# Reshaping a nanobody against a CUB domain

The target is a CUB domain of human CUB and sushi domain-containing protein 1.

Target sequence: CGSNLRGPSGVITSPNYPVQYEDNAHCVWVITTTDPDKVIKLAFEEFELERGYDTLTVGDAGKVGDTRSVLYVLTGSSVPDLIVSMSNQMWLHLQSDDSIGSPGFKAVYQEI

Starting nanobody, numbered sequentially along the chain: QVQLVESGGGMVQPGGSLRLSCAASGFTFSLYFMAWVRRAPGKGPEWVSTILGRKAIAYYADSVKGRFTISRDNAKNTLYLQMNSLKPEDTALYYCARADGQVRPGSIEFFDYWGQGTQVTVSS

Predicted complex (target, then binder):
Amino acid sequence: CGSNLRGPSGVITSPNYPVQYEDNAHCVWVITTTDPDKVIKLAFEEFELERGYDTLTVGDAGKVGDTRSVLYVLTGSSVPDLIVSMSNQMWLHLQSDDSIGSPGFKAVYQEI
Amino acid sequence: QVQLVESGGGMVQPGGSLRLSCAASGFTFSLYFMAWVRRAPGKGPEWVSTILGRKAIAYYADSVKGRFTISRDNAKNTLYLQMNSLKPEDTALYYCARADGQVRPGSIEFFDYWGQGTQVTVSS
């Protein structure tokens, strides 16, 4: 699950949104702007992950999972604030554990 | 009431080690990301390390990576920071902090509760 995405805008949902994502998911999205001088704005419309078990990690450019590029690590059911990358790439990494899944998330991105 | 109580600070020579503890109460500890933040004399708060709730995933500031290890014992509601190869620049008041549903490594923006801190002094 996951994909390589390009701007100028788009929508990302977790697998099986809005029903529930699977256990032990490892989904990766990489967003690249069409204009290399622009950055990615990510806004969440819906967000519900199993608090403490499941995370969505959002990073700025570089390798997915590289802790130096991590912008946010998110869990729980509070809709996150707007996230803006510092570069022309943003990555998202959904990791679910062996817990029962939740509805997941829906986010929109836009290069700016 | 959410409470975070740090302990284990003290005076140590350069190259030495200390282990800090943070006793947590008033919330379901295992469901929250936890962090250590320090404040050196004359400086603002500096993020040290964050550990996720039920997973053993941890993040570290570059200045402490390889020397400090964050850990937690969810059965005892206790957060730990093992500090090895201590340097004079590690001298600071060390705070235990709780995050609510999000963290940004390198930032202290999302911590909703803080302890009173425990002093670590590294000097000859």
């Amino acid at each position: 699950c996951g994909s390589n995405l390009r701007g100028p805008s788009g929508v990302i949902t977790s697998p099986n949104y809005p029903v529930q994502y699977e256990d032990n998911a490892h989904c990766v999205w990489v967003i690249t702007t069409t204009d290399p001088d622009k950055v990615i704005k990510l806004a969440f419309e819906e967000f519900e992950l199993e608090r403490g078990y499941d995370t969505l990690t959002v990073g700025d450019a570089g390798k997915v999972g590289d802790t130096r590029s991590v912008l946010y690590v998110l869990t729980g059911s509070s809709v996150p604030d707007l996230i803006v990358s510092m570069s022309n790439q943003m990555w998202l990494h959904l990791q679910s554990d062996d817990s029962i899944g939740s509805p997941g998330f829906k986010a929109v991105y836009q290069e700016i | 009431q959410v409470q975070l109580v740090e302990s284990g600070g003290g005076m140590v020579q350069p190259g030495g080690s200390l282990r800090l503890s943070c006793a947590a109460s008033g919330f379901t500890f295992s469901l929250y990301f936890m962090a250590w933040v320090r404040r050196a004399p004359g400086k603002g708060p500096e993020w040290v390390s964050t550990i996720l709730g039920r997973k053993a995933i941890a993040y570290y500031a570059d200045s402490v990576k390889g020397r400090f290890t964050i850990s937690r014992d969810n059965a005892k509601n206790t957060l730990y920071l093992q500090m090895n190869s201590l340097k004079p620049e590690d001298t600071a008041l060390y705070y235990c902090a709780r995050a609510d549903g999000q963290v940004r490594p390198g930032s202290i923006e999302f911590f909703d509760y803080w302890g009173q801190g425990t002093q670590v002094t590294v000097s000859s």

All structures and outcomes here are computed predictions, untested by experiment.

## 1. L31Q/F33S

Problem: Is binding lost with L31Q/F33S in the nanobody's CDR1?

Solution: Yes, predicted binding declines sharply. In the starting nanobody, our working design, L31 rests against target R51, while F33 covers target T55, V73 and T75. The mutant cannot be placed reliably on the target. Trading two hydrophobic side chains for polar ones plausibly removes useful packing, and neither replacement is kept.

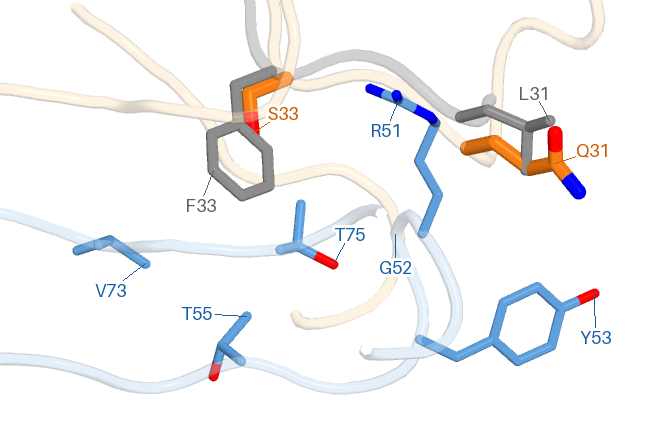
L31Q/F33S, with old side chains in gray, new ones in orange, and target residues including R51, T55, V73 and T75 in blue. The close-ups each come from a single predicted structure, whose polar contacts are dashed; the description keeps to bonds found in a majority of the models.

## 2. G101D/R104V

Problem: Is the nanobody a worse binder than the working design after G101D/R104V in CDR3?

Solution: No, it is predicted to bind about the same. D101 keeps glycine's backbone hydrogen bond to target T75, adding a salt bridge to target R51 and hydrogen bonds to target S78. V104 retains arginine's contact with target Y72 but loses target L71. The extra polar contacts bring no net gain, so the working design stands.

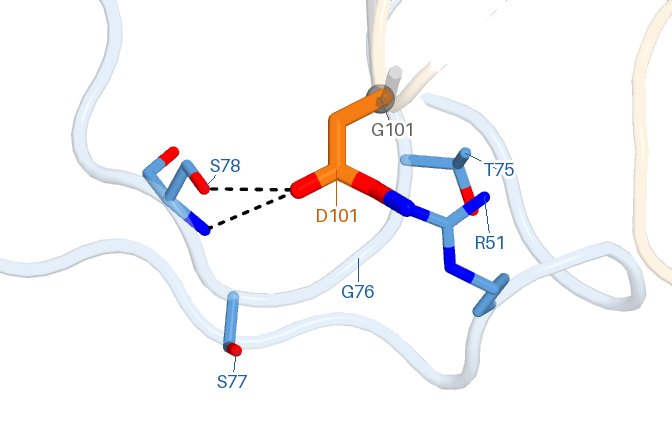
G101D beside target R51, T75 and S78.

## 3. R54E/V103A

Problem: With R54E in CDR2 and V103A in CDR3, is binding tightened or loosened?

Solution: Seemingly neither, in the model. E54 still lies against target Y53 but no longer hydrogen-bonds to it. A103 gives up valine's packing against target V73. Both positions keep their backbone hydrogen bonds, to target G52 and V73 respectively, which may explain the tolerance. Neither replacement is adopted.

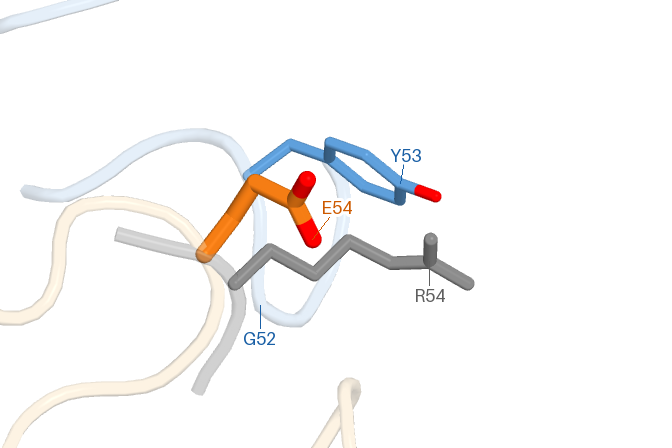
R54E beside target G52 and Y53.

## 4. K55Y/D100Q/Q102M/R104L

Problem: Is binding lost with K55Y in CDR2 and D100Q/Q102M/R104L in CDR3?

Solution: Yes, computed binding falls steeply, and the mutant is dropped. In the working design, K55 hydrogen-bonds to the backbone of target Y53, D100 forms a salt bridge with target R51, and Q102 and R104 together cover target L71, Y72 and L74. Neutralizing D100 may contribute, but no dependable complex emerges to show what changes.

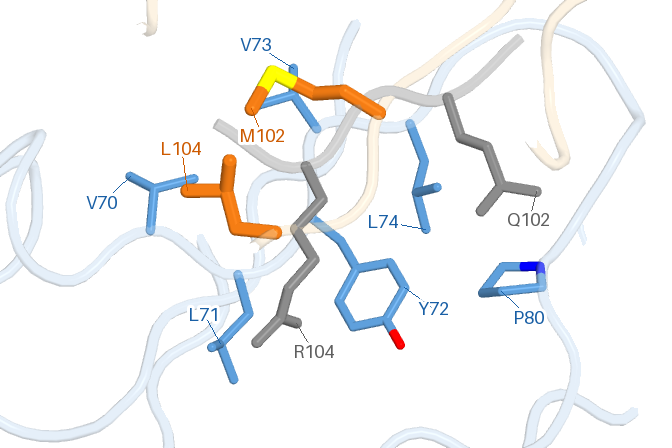
R104L and Q102M near target L71, Y72 and L74.

## 5. Y32H/G101K

Problem: Does Y32H/G101K, spanning CDR1 and CDR3, make a worse binder than the working design?

Solution: Yes, it is expected to bind worse. Originally, Y32 only grazes target R51, and G101 bonds to the backbone of target T75. The mutant's placement is uncertain, though a lysine could be repelled by target R51, which paired with aspartate at this position in mutant 2. Both replacements are discarded.

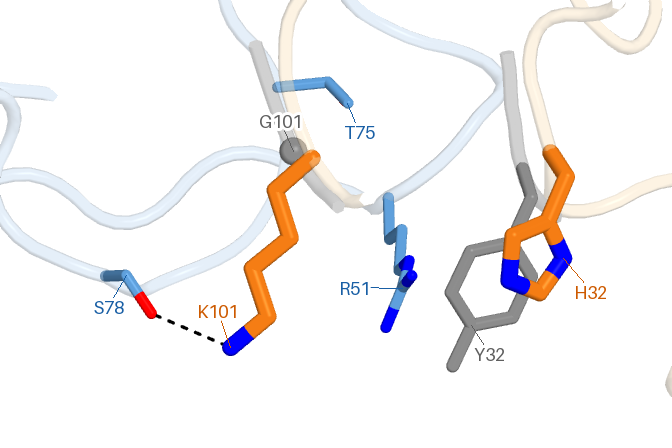
G101K and Y32H with target R51, T75 and S78.

## 6. Y32T/G53S/P105G

Problem: With Y32T/G53S/P105G, one replacement in each CDR, is binding tightened or loosened?

Solution: Greatly loosened, by the look of the prediction. Y32 and G53 only brush target R51 and G52 respectively, while P105 sits against target V70. Glycine would remove that nonpolar contact and could make CDR3 more flexible, but the mutant has no trustworthy bound structure to confirm this. The working design stays.

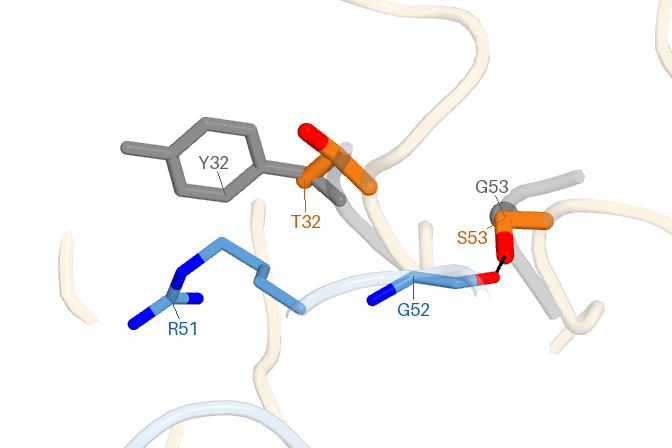
G53S and Y32T near target R51 and G52.

## 7. L31Y/K55N/D100Y

Problem: Is binding lost with L31Y/K55N/D100Y, again spread over all three CDRs?

Solution: Yes, modelled binding declines. Y31 keeps leucine's contact with target R51 and also engages target G52 and Y53. However, N55 loses lysine's bond to the backbone of target Y53, and Y100 exchanges the salt bridge to target R51 for a hydrogen bond and packing. The new contacts may not repay the lost charge pair. Nothing is carried forward.

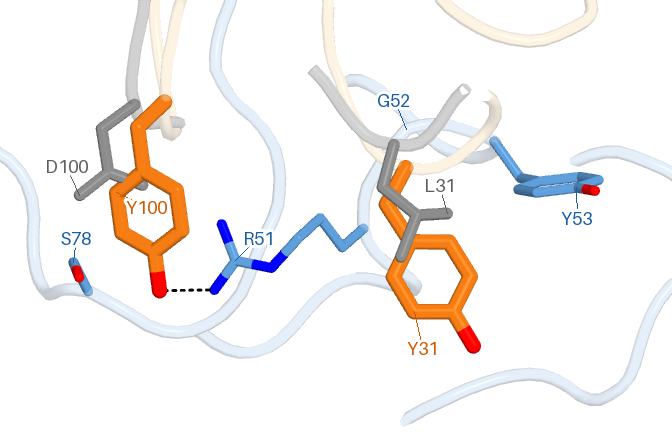
L31Y and D100Y around target R51, G52 and Y53.

## 8. F33H/L52W/Y59F

Problem: Is the nanobody a worse binder after F33H in CDR1 and L52W/Y59F in CDR2?

Solution: Yes, it is predicted to bind far worse, and the working design is retained. All three original side chains converge on target V73, with F33 also reaching target T55 and T75, and Y59 target T67. No convincing arrangement is found for the mutant. A polar histidine and a bulky tryptophan may fit poorly around this small hydrophobic residue.

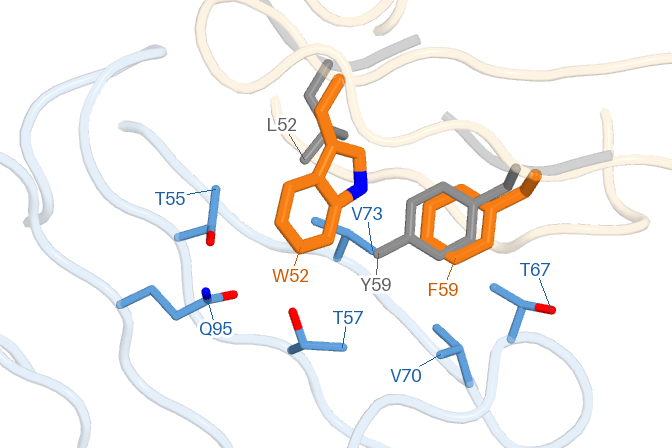
Y59F and L52W facing target T55, T67, V70 and V73.

## 9. V103T/F110Y

Problem: With V103T/F110Y in CDR3, is binding tightened or loosened?

Solution: Apparently neither, as computed. Threonine resembles valine in shape and preserves both the packing and the backbone bond with target V73. Y110 keeps its ring against target Y72 and adds hydrogen bonds to target Y72 and D81. Possibly offsetting this, R54 loses its backbone bond to target G52, and R104 its contact with target L71. The pair is set aside.

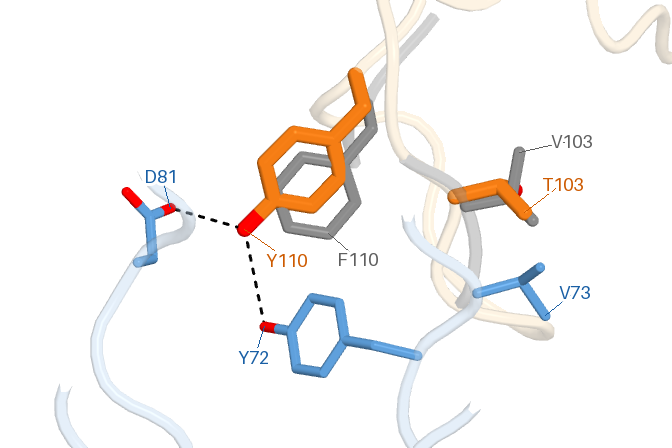
V103T/F110Y with target Y72, V73 and D81.

## 10. R54A/Q102V/V103W

Problem: Is binding lost with R54A in CDR2 and Q102V/V103W in CDR3?

Solution: No, predicted binding is preserved. A54 loses the hydrogen bond to target Y53 but still touches it and bonds to the backbone of target G52. V102 contacts target Y72 as well as L74, and W103 holds target V73 as valine did. Position 103 seems to accept very different sizes, but the working design is unchanged.

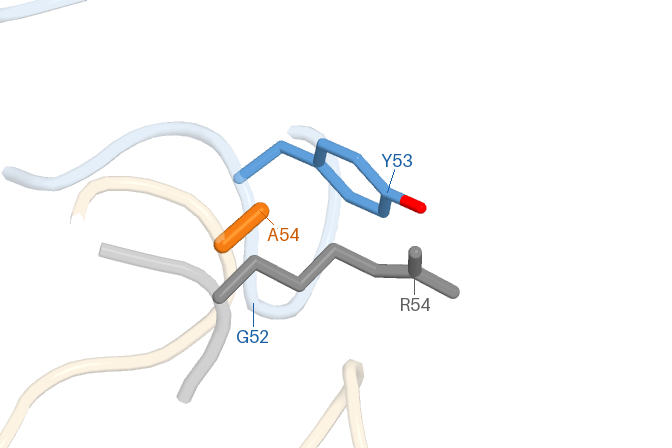
R54A next to target G52 and Y53.

## 11. R54Y/S104 variant: R54Y/R104S

Problem: Does R54Y/R104S, in CDR2 and CDR3, make a worse binder than the working design?

Solution: No, it binds better in the model and becomes the working design. Like arginine, Y54 lies against target Y53 and hydrogen-bonds to it. S104 stays beside target Y72 and swaps packing against target L71 for a hydrogen bond to its backbone, while Q102 gains contact with target Y72. Either the aromatic pairing or the new bond could be responsible.

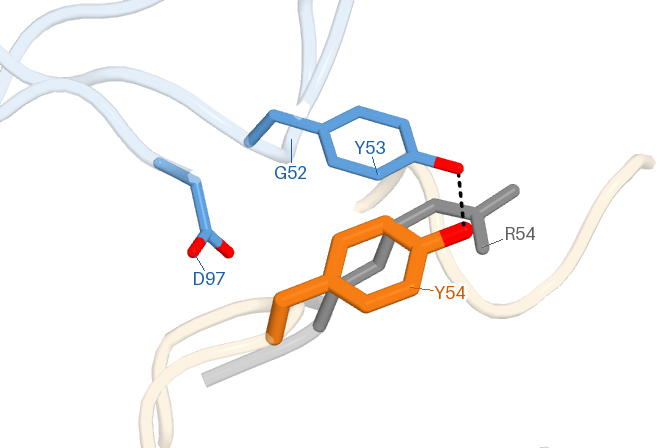
R54Y with target G52, Y53 and D97.

## 12. Y54F/D100I

Problem: With Y54F in CDR2 and D100I in CDR3, is binding tightened or loosened?

Solution: Much loosened, judging by the prediction, so both are rejected. F54 lacks the hydroxyl and loses the hydrogen bond to target Y53, while I100 scarcely reaches target R51 and cannot form a salt bridge. Mutants 3 and 10 tolerate losing the bond to target Y53, which makes the missing aspartate the likelier cause.

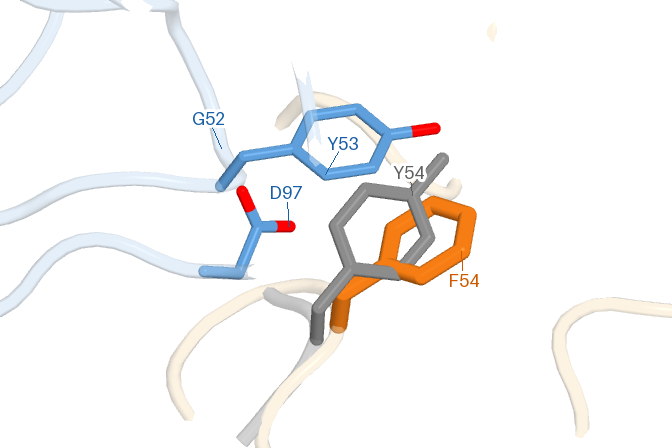
Y54F with target G52, Y53 and D97.

## 13. G53P/S104R/P105I

Problem: Is binding lost with G53P in CDR2 and S104R/P105I in CDR3?

Solution: No, predicted binding improves, and this becomes the working design. Unlike proline, I105 has a backbone NH to donate, and it forms a backbone hydrogen bond with target L71 while still touching target V70. P53 sits more closely against target G52 than glycine did, and Y32 gains a hydrogen bond to target R51.

In exchange, R104 keeps only the contact with target Y72, Y54 loses its backbone bond to target G52, and L31 and Q102 leave target Y53 and Y72 respectively. Longer pairing with the target strand may outweigh these losses, though no replacement is tested alone.

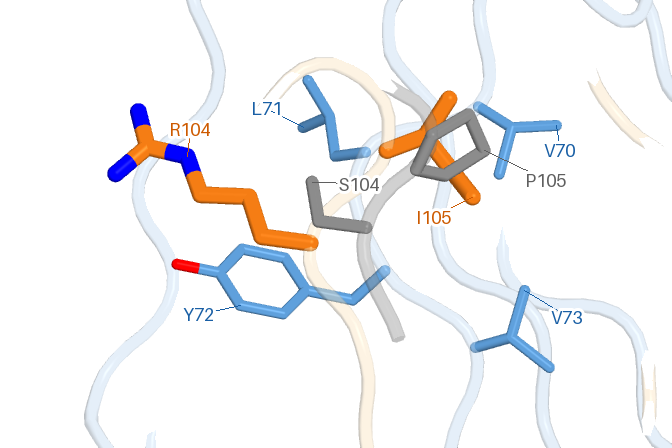
P105I and S104R along target V70, L71, Y72 and V73.

## 14. Y59V/G101Q

Problem: Is the nanobody a worse binder after Y59V in CDR2 and G101Q in CDR3?

Solution: Yes, it is expected to bind worse. Y59 spans target T67, V70 and V73, whereas the shorter valine reaches only the first. Q101 keeps the backbone bond to target T75 and adds bonds to the backbone of target S77 and S78. These may not compensate for uncovering two hydrophobic residues. Neither replacement is kept.

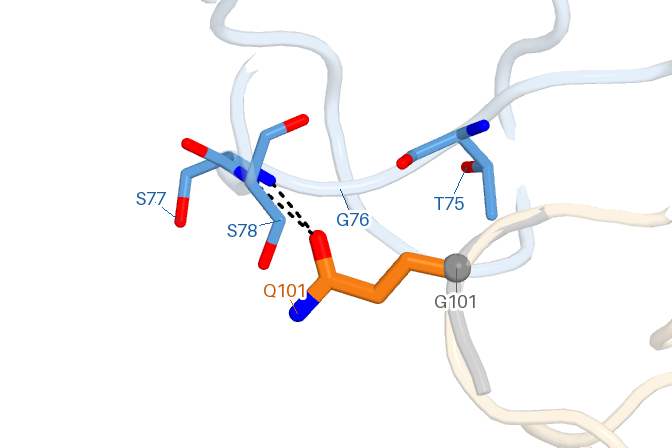
G101Q beside target T75, G76, S77 and S78.

## 15. Y54R/K55S/V103I/F110Y

Problem: With Y54R/K55S in CDR2 and V103I/F110Y in CDR3, is binding tightened or loosened?

Solution: Tightened, by the look of the model, and all four enter the working design. R54 touches target G52 as well as Y53, while S55 gives up lysine's bond to the target backbone. I103 preserves valine's contacts with target V73. Y110 stays against target Y72 and adds a hydrogen bond to target D81, a natural partner for a hydroxyl.

Meanwhile, Q102 leaves target L74 to bond with the backbone of target D81, and I105 gains packing against target L71. F110Y brought no net gain in mutant 9, so any benefit from it may depend on its surroundings.

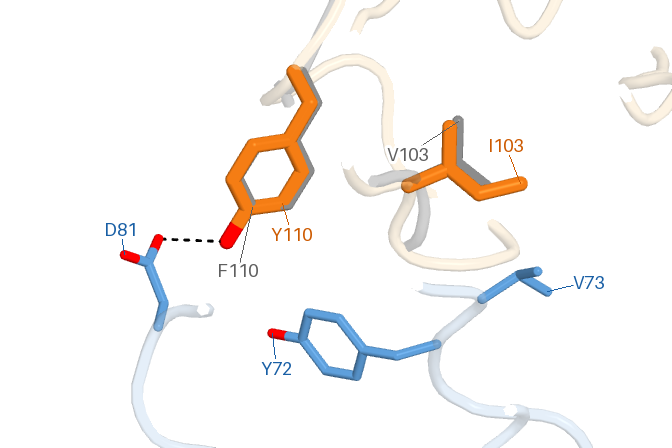
V103I and F110Y with target Y72, V73 and D81.

## 16. L31I/Y32L/F33L/I103L

Problem: Is binding lost with L31I/Y32L/F33L in CDR1 and I103L in CDR3?

Solution: Yes, computed binding drops heavily, and the mutant is discarded. I31 adds contacts with target G52 and Y53, but L32 loses the hydrogen bond to target R51, L33 no longer reaches target T75, and L103 retains only its backbone bond with target V73. Hydrophobic character alone seems insufficient without suitable reach and shape.

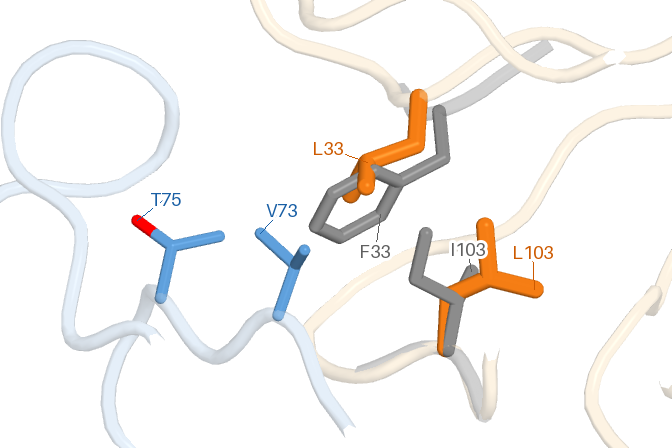
I103L and F33L near target V73 and T75.

## 17. L31G/R54G/Q102G

Problem: Does L31G/R54G/Q102G, one glycine per CDR, make a worse binder than the working design?

Solution: Yes, a far worse one by prediction. G31 hardly meets target R51, G54 loses its hold on target G52 and Y53, and G102 lacks glutamine's bond to target D81. Y110 also stops packing against target D81. Glycine probably costs both contact surface and loop rigidity, and the working design stands.

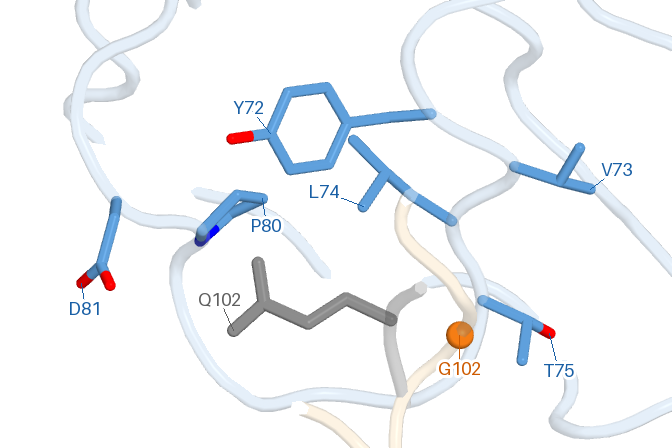
Q102G near target Y72, L74 and D81.

## 18. R54G/A56S/Q102G/Y110F

Problem: With R54G/A56S in CDR2 and Q102G/Y110F in CDR3, is binding tightened or loosened?

Solution: Strongly loosened, the model suggests. G54 again disengages, and position 56 makes no lasting contact before or after. G102 and F110 both lose their hydrogen bonds to target D81, and Y32 loses its bond to target R51. E109 no longer sits near the like charge of target D81, but that relief appears too small to compensate. None of the four is kept.

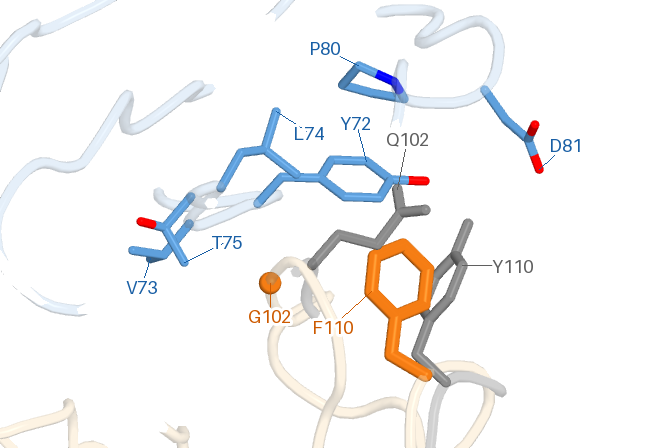
Q102G and Y110F near target Y72, L74 and D81.

## What this target wants from a binder

The best design overall is mutant 15, which is predicted to bind far better than the start and differs from it by G53P/K55S/V103I/P105I/F110Y.

Final sequence: QVQLVESGGGMVQPGGSLRLSCAASGFTFSLYFMAWVRRAPGKGPEWVSTILPRSAIAYYADSVKGRFTISRDNAKNTLYLQMNSLKPEDTALYYCARADGQIRIGSIEYFDYWGQGTQVTVSS

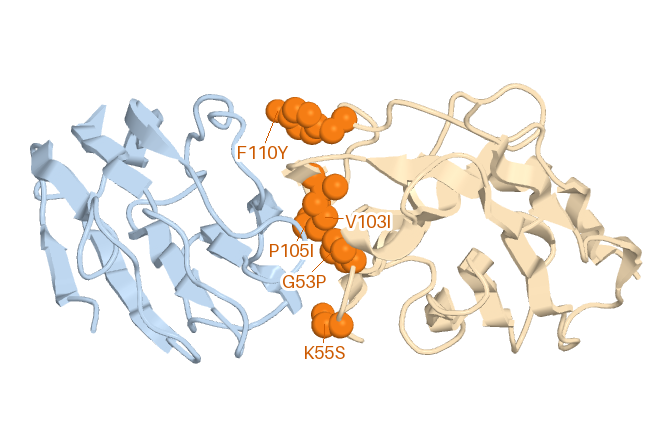
The whole final complex, with the target pale blue, the binder pale orange and side chains that differ from the start as orange spheres.

The predictions favor a CDR3 that pairs backbone to backbone with the target, through G101, I103 and I105 bonding to target T75, V73 and L71. Position 105 appears best served by a hydrophobic residue with a free backbone NH, while positions 103 and 104 accept varied side chains. Around target V73, the favored cover is the binder's F33, L52 and Y59, with both aromatic rings retained.

Polar partners flank this patch. Target R51 is best met by an aspartate at binder position 100 and a tyrosine at 32, with L31 alongside. Target D81 is met by hydrogen-bond donors, Q102 and Y110. At target G52 and Y53, the favored designs offer P53 and an arginine or tyrosine at 54, although alanine and glutamate are tolerated at 54.

The predictions argue against removing the charge of D100, shrinking Y32, F33 or Y59, and placing glycine at both 54 and 102. Because every mutant combines replacements, these preferences for single positions remain inferences.